# Mutating a minibinder against a Flavobacterium Knr4/Smi1-like protein

The target is a Knr4/Smi1-like domain-containing protein from Flavobacterium.

Target sequence: MLISGFDNRDVEEYIKNIQNQYGFEFPIEYKTFLLKYNGGKTPETRFRINNISSDLKGFYGVAKADQFYNYSFHSNRFIDCLKDGFVPIGNNTFGDFILIGIGENNSGKIFFYYHDRPKLYIELTQNFIQFTEKCKCYKIGKIRSIEERIEDMKALGKESKITPEKLKGWQDEIDSYVNLKQTDLII

Starting binder sequence: MEEEVERLLAKFSPEELRRMLRRVEKTPDSNLKFPYELWEVFKKKGMTRAEMRKVFKKNVKRALRRLE

Predicted starting complex, target first:
Amino acid sequence: MLISGFDNRDVEEYIKNIQNQYGFEFPIEYKTFLLKYNGGKTPETRFRINNISSDLKGFYGVAKADQFYNYSFHSNRFIDCLKDGFVPIGNNTFGDFILIGIGENNSGKIFFYYHDRPKLYIELTQNFIQFTEKCKCYKIGKIRSIEERIEDMKALGKESKITPEKLKGWQDEIDSYVNLKQTDLII
Amino acid sequence: MEEEVERLLAKFSPEELRRMLRRVEKTPDSNLKFPYELWEVFKKKGMTRAEMRKVFKKNVKRALRRLE
Repeated sequence: MLISGFDNRDVEEYIKNIQNQYGFEFPIEYKTFLLKYNGGKTPETRFRINNISSDLKGFYGVAKADQFYNYSFHSNRFIDCLKDGFVPIGNNTFGDFILIGIGENNSGKIFFYYHDRPKLYIELTQNFIQFTEKCKCYKIGKIRSIEERIEDMKALGKESKITPEKLKGWQDEIDSYVNLKQTDLII
Repeated sequence: MEEEVERLLAKFSPEELRRMLRRVEKTPDSNLKFPYELWEVFKKKGMTRAEMRKVFKKNVKRALRRLE
């Protein structure tokens, strides 16, 4: 699978802090992932495991991770899962969780958790590496430039519909894709 | 509430917004599902799923019109 990892400086110190603050130990395989990538964005990534089919928006990180992918983005949802022996490690577009087991009977196993079905933990894989191997993803192709989009509108006779707001929206979209790394996830 | 919904939608890519819009348009009210933070905002306001759909579609369409 492909990932756009975050800045991984200071990750080891923050892992210790999170583990102390919430009273658990990350499974070693997943901790190795955090040290290398510090989470990351996984655009155009999907999985189908047993009867669960979902997209994967990304994996959480710590410290310098993107604000929407940071473990410091706390909620009662994280605490409720922790009390049941699970740590949220990522999500889909709907905010459903990918969880990793941290208890004696589920350690290292990967689960799915619908945000609207509390206490329903659905096993996906026996470990994190197996989960990443079952994720399918597509590399994002060439994004059309502003100039190409203008020419397309002209060809359709819609040049008068090109507003400053539309130009800004087009530029914002292009910028969001150009900065994605999409590198092979290797752990 | 409109400002809150707009802010919460800012974390999604245009393609994610298009997929969610298609899903909302074809899913019956009884099976509707929204992103968690939006779900919490809608529930706090006591909205029905029909009302949630209407507000969600309006705001996603507004966000996408900047691109189309």

All structures and binding outcomes here are computed predictions, and none has been checked by experiment.

## 1. V24A

V24A, in binder helix 2, is predicted to leave binding about the same. Neither valine nor the smaller alanine keeps a steady contact with the target, which probably explains the tolerance. The starting sequence remains the working design.

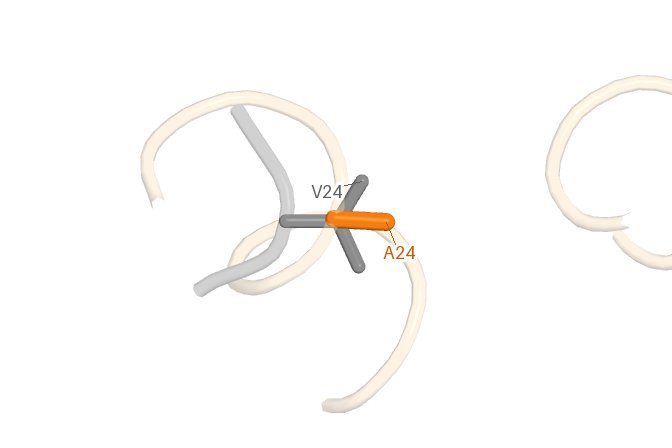
V24A, with the old side chain in gray and the new in orange; target residues, blue in these close-ups, are too distant to appear here. The close-ups each come from a single predicted structure, whose polar contacts are dashed; the discussion ignores those that don't recur across predictions.

## 2. E16Q

Predicted binding weakens with E16Q in helix 2. The glutamate forms a salt bridge with target K57, and glutamine offers a similar shape without the charge. Losing that pairing is the likely cause, although the mutant cannot be placed reliably on the target. E16 stays.

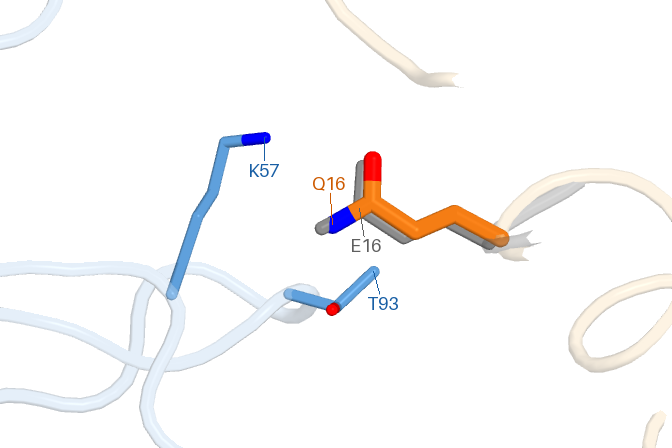
E16Q laid onto the earlier design's pose, beside target K57 and T93.

## 3. M20V

M20V, also in helix 2, makes little difference to predicted binding. Methionine rests against target T93, while valine touches both T93 and F94. Binder E16 gains packing against target K57 and T93, binder R19 moves its salt bridge from target E44 to D55, and binder K33 loses contact with target H115. These shifts may offset one another, and M20 is kept.

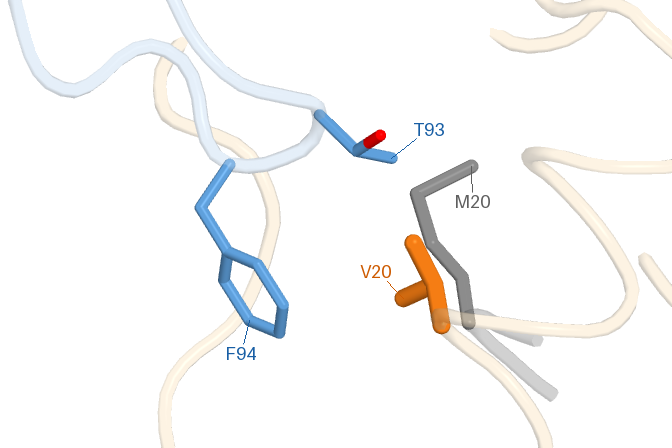
M20V with target T93 and F94.

## 4. F12T and R19N

Together, F12T in the loop after helix 1 and R19N in helix 2 are predicted to weaken binding. The pair removes a ring that lies against target T93 and a charge that pairs with target E44. Either loss could matter, but the mutant's pose is uncertain and the effects cannot be separated. Neither mutation is adopted.

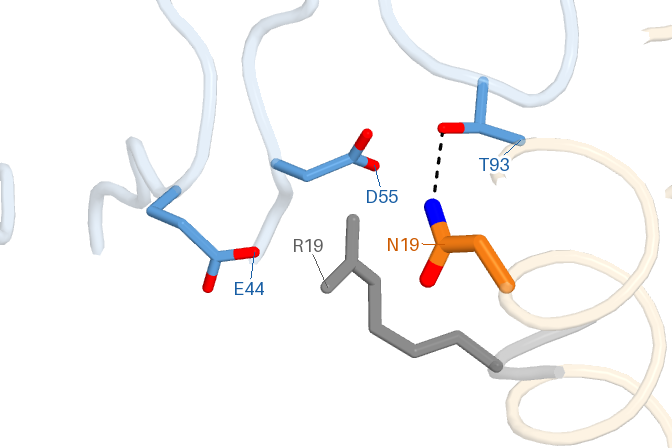
R19N with target E44, D55 and T93.

## 5. E15R

With E15R in helix 2, predicted binding holds steady. The glutamate only grazes target E44 and Y177, whereas arginine makes a salt bridge with E44. Meanwhile, binder K33 loses its packing against target H115. The better charge match brings no evident net benefit, so E15 remains.

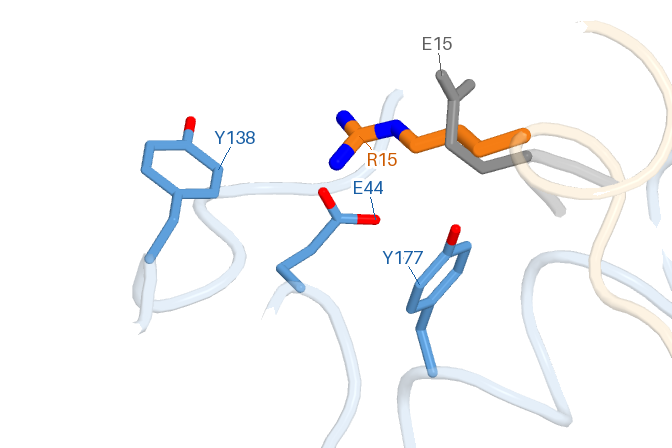
E15R with target E44, Y138 and Y177.

## 6. R19M and R23K

The helix 2 pair R19M and R23K leaves predicted binding essentially unchanged. Position 19 trades its salt bridge with target E44 for packing against T93 and F94, and lysine at 23 touches target F94 as arginine does. Binder E16 gains a hydrogen bond and packing with target T93, binder M20 reaches target F94, and binder K33 parts from target H115. The new contacts may compensate for the lost ones. The working design is unchanged.

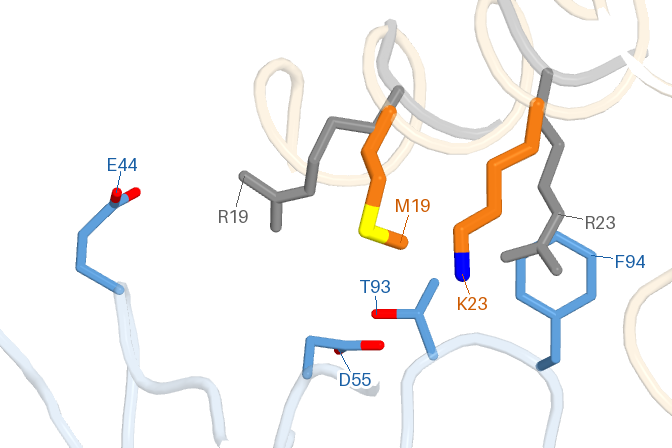
R19M and R23K with target E44, D55, T93 and F94.

## 7. F34V

F34V, in the loop between helices 2 and 3, is predicted to strengthen binding greatly. Both residues hydrogen-bond to target H115 through the backbone. Elsewhere, binder E16 settles against target T93, and binder R19 meets target D55 while nearing the like-charged R46. Binder K11 loses its contacts with target K57 and F68, and binder F12 leaves target T93.

These changes do not clearly explain so large a gain, though a smaller side chain may let the loop seat better. The mutant becomes the working design.

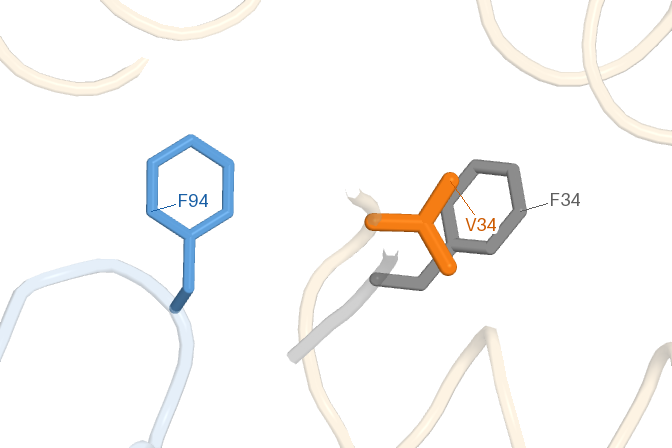
F34V beside target F94.

## 8. E16D and M20I

Combining E16D and M20I in helix 2 weakens predicted binding. Aspartate keeps the salt bridge to target K57 and the contact with T93, but no longer lies along K57. Isoleucine touches target T93 as well as F94. Binder R19 moves away from target R46, and binder K33 loses its salt bridge to target D116. The shorter acid or the lost bridge may be responsible, but neither mutation is tested alone. Both are dropped.

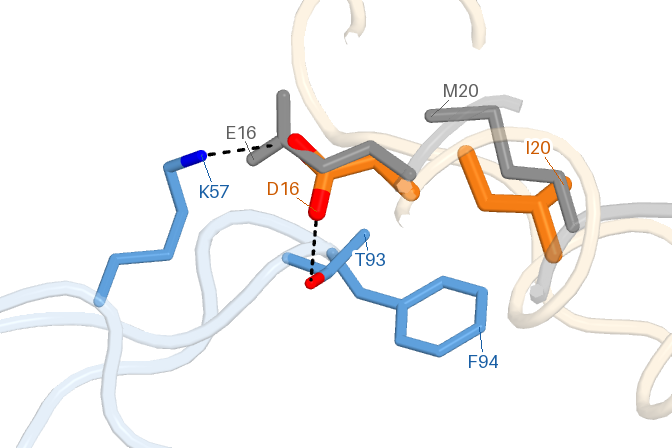
E16D and M20I with target K57, T93 and F94.

## 9. P14R

Binding is predicted to strengthen with P14R, near the start of helix 2. Proline only brushes target E173, while the long, positive arginine forms a salt bridge with it. That attraction appears to outweigh the nearby positive charge of target R149. R14 joins V34 in the working design.

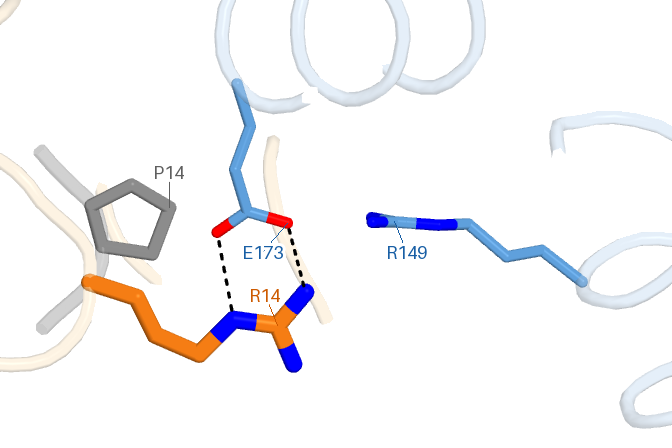
P14R with target R149 and E173.

## 10. Y36E

Y36E, in helix 3, sharply weakens predicted binding. Tyrosine lies against target R77 and H115, and its backbone hydrogen-bonds to that of target F94. Glutamate could in principle pair with the arginine, but this site seems to need a broad aromatic surface. No dependable pose emerges for the mutant, so that reading is tentative. Y36 is retained.

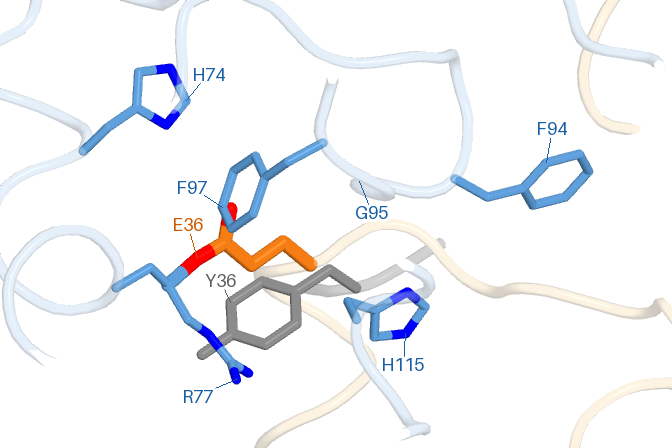
Y36E with target H74, R77, F94, G95, F97 and H115.

## 11. V34Y and W39D

Much weaker binding is predicted for V34Y in the loop combined with W39D in helix 3. Position 34 keeps its backbone hydrogen bond to target H115, and position 39 still touches that histidine, so the contacts alone do not explain the drop. Renewed bulk at 34 or the exchange of a large ring for a small acid at 39 could each contribute. Neither is carried forward.

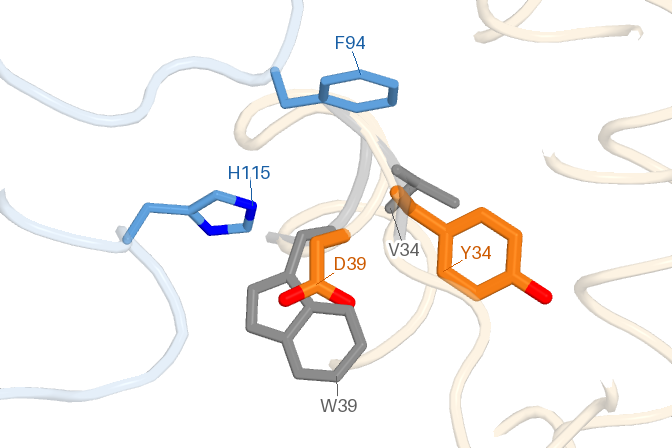
V34Y and W39D with target F94 and H115.

## 12. E6Y and K33R

E6Y in helix 1 and K33R in the loop before helix 3 jointly strengthen predicted binding. Position 6 goes from having no lasting contact to hydrogen-bonding with target E165. At 33, arginine preserves lysine's packing against target F94 and its salt bridges to D96 and D116, and also reaches target Y114. Its flat, charged end plausibly suits this mix of rings and acids. The gain cannot be assigned to one mutation, and both enter the working design.

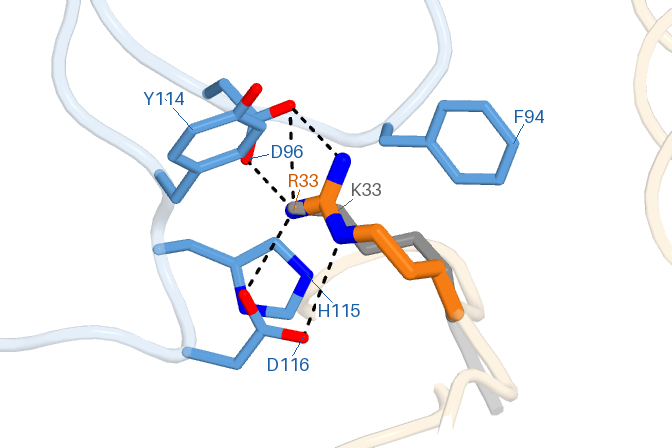
K33R with target F94, D96, Y114, H115 and D116.

## 13. F12H

The loop mutation F12H is predicted to be roughly neutral for binding. In the current working design, phenylalanine again rests on target T93, whereas histidine makes only glancing contact with target K57 and T93. This suggests that close packing here contributes little. F12 stays.

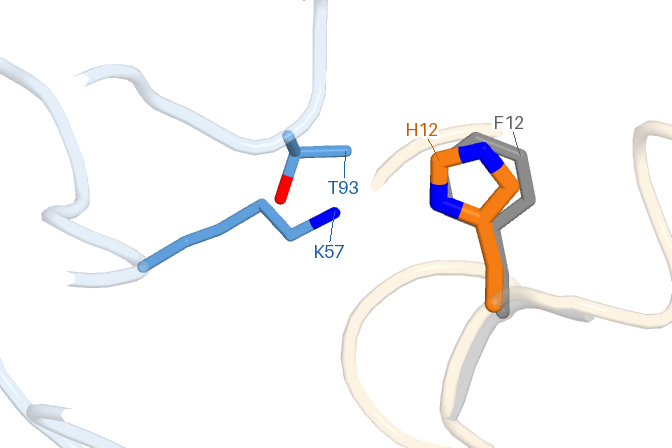
F12H with target K57 and T93.

## 14. Y36F and L67N

Y36F in helix 3 plus L67N in helix 4 is predicted to weaken binding severely. Phenylalanine preserves the packing against target R77 and H115 and the backbone bond to target F94. Leucine at 67 sits against target G169 and hydrogen-bonds through its backbone to W170, while asparagine merely skims these residues and target K166. Binder E16 also loses packing against target K57, and binder R19 loses its packing and salt bridge with target D55.

The contacts point toward L67N, but a cost from removing the tyrosine hydroxyl cannot be excluded. Both mutations are discarded.

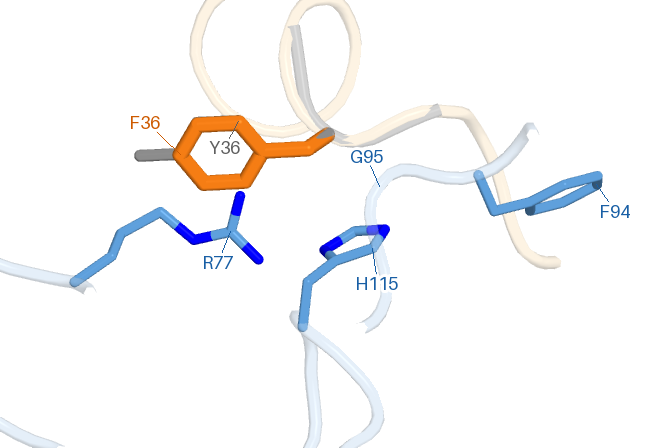
Y36F with target R77, F94, G95 and H115.

## 15. W39S

W39S in helix 3 gives weaker predicted binding. Tryptophan spans target H115 and D116, while serine scarcely reaches H115, and binder M20 also loses contact with target T93. A small polar side chain probably cannot cover this surface, which would also fit the earlier mutant containing W39D. W39 is kept.

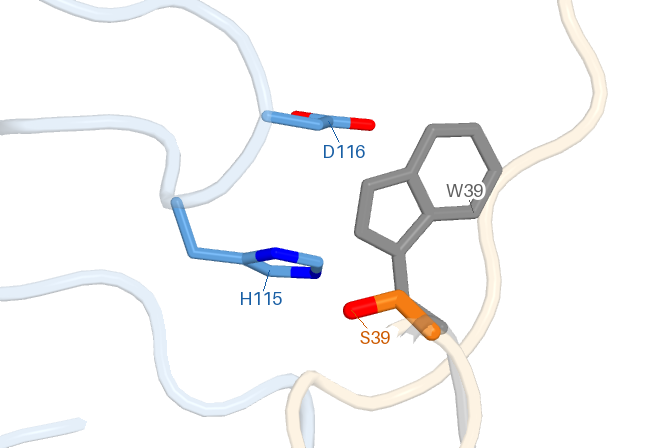
W39S with target H115 and D116.

## The resulting design

The best design is mutant 12, which carries E6Y, P14R, K33R and F34V. It is predicted to bind far more strongly than the starting sequence, and its interface is modelled with confidence.

Final binder sequence: MEEEVYRLLAKFSREELRRMLRRVEKTPDSNLRVPYELWEVFKKKGMTRAEMRKVFKKNVKRALRRLE

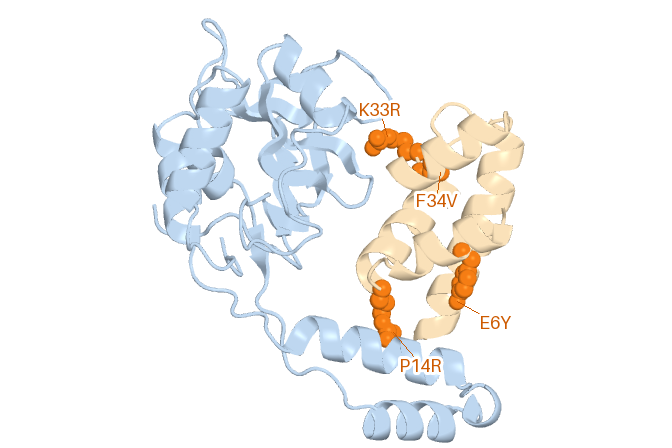
The whole final complex, with the target in pale blue, the binder in pale orange and the side chains that differ from the start as orange spheres.

## What this target wants from a binder

The predictions favor a binder that covers target F94 and H115 with the loop at positions 33 to 35 and the adjoining helix 3. Aromatic residues suit that helix, with tyrosine at 36 against target R77 and H115, and tryptophan at 39 over target H115 and D116. At binder position 34, which bonds through its backbone, compact valine is strongly preferred to phenylalanine.

Around this patch, the predictions favor matched charges: arginine at 14 for target E173, glutamate at 16 for target K57, and a positive residue at 33 for target D96 and D116. Binder R33 and Y6 are supported only as a pair. Leucine at 67 appears worth keeping against target G169 and W170, although it is never changed alone.

Binder positions 12, 15, 19, 20, 23 and 24 accept some substitutions without predicted gain, and a new salt bridge does not always help. The changes to avoid, on these predictions, are removing the charge at 16, restoring a bulky ring at 34, and replacing the aromatics at 36 or 39 with acidic or small polar residues.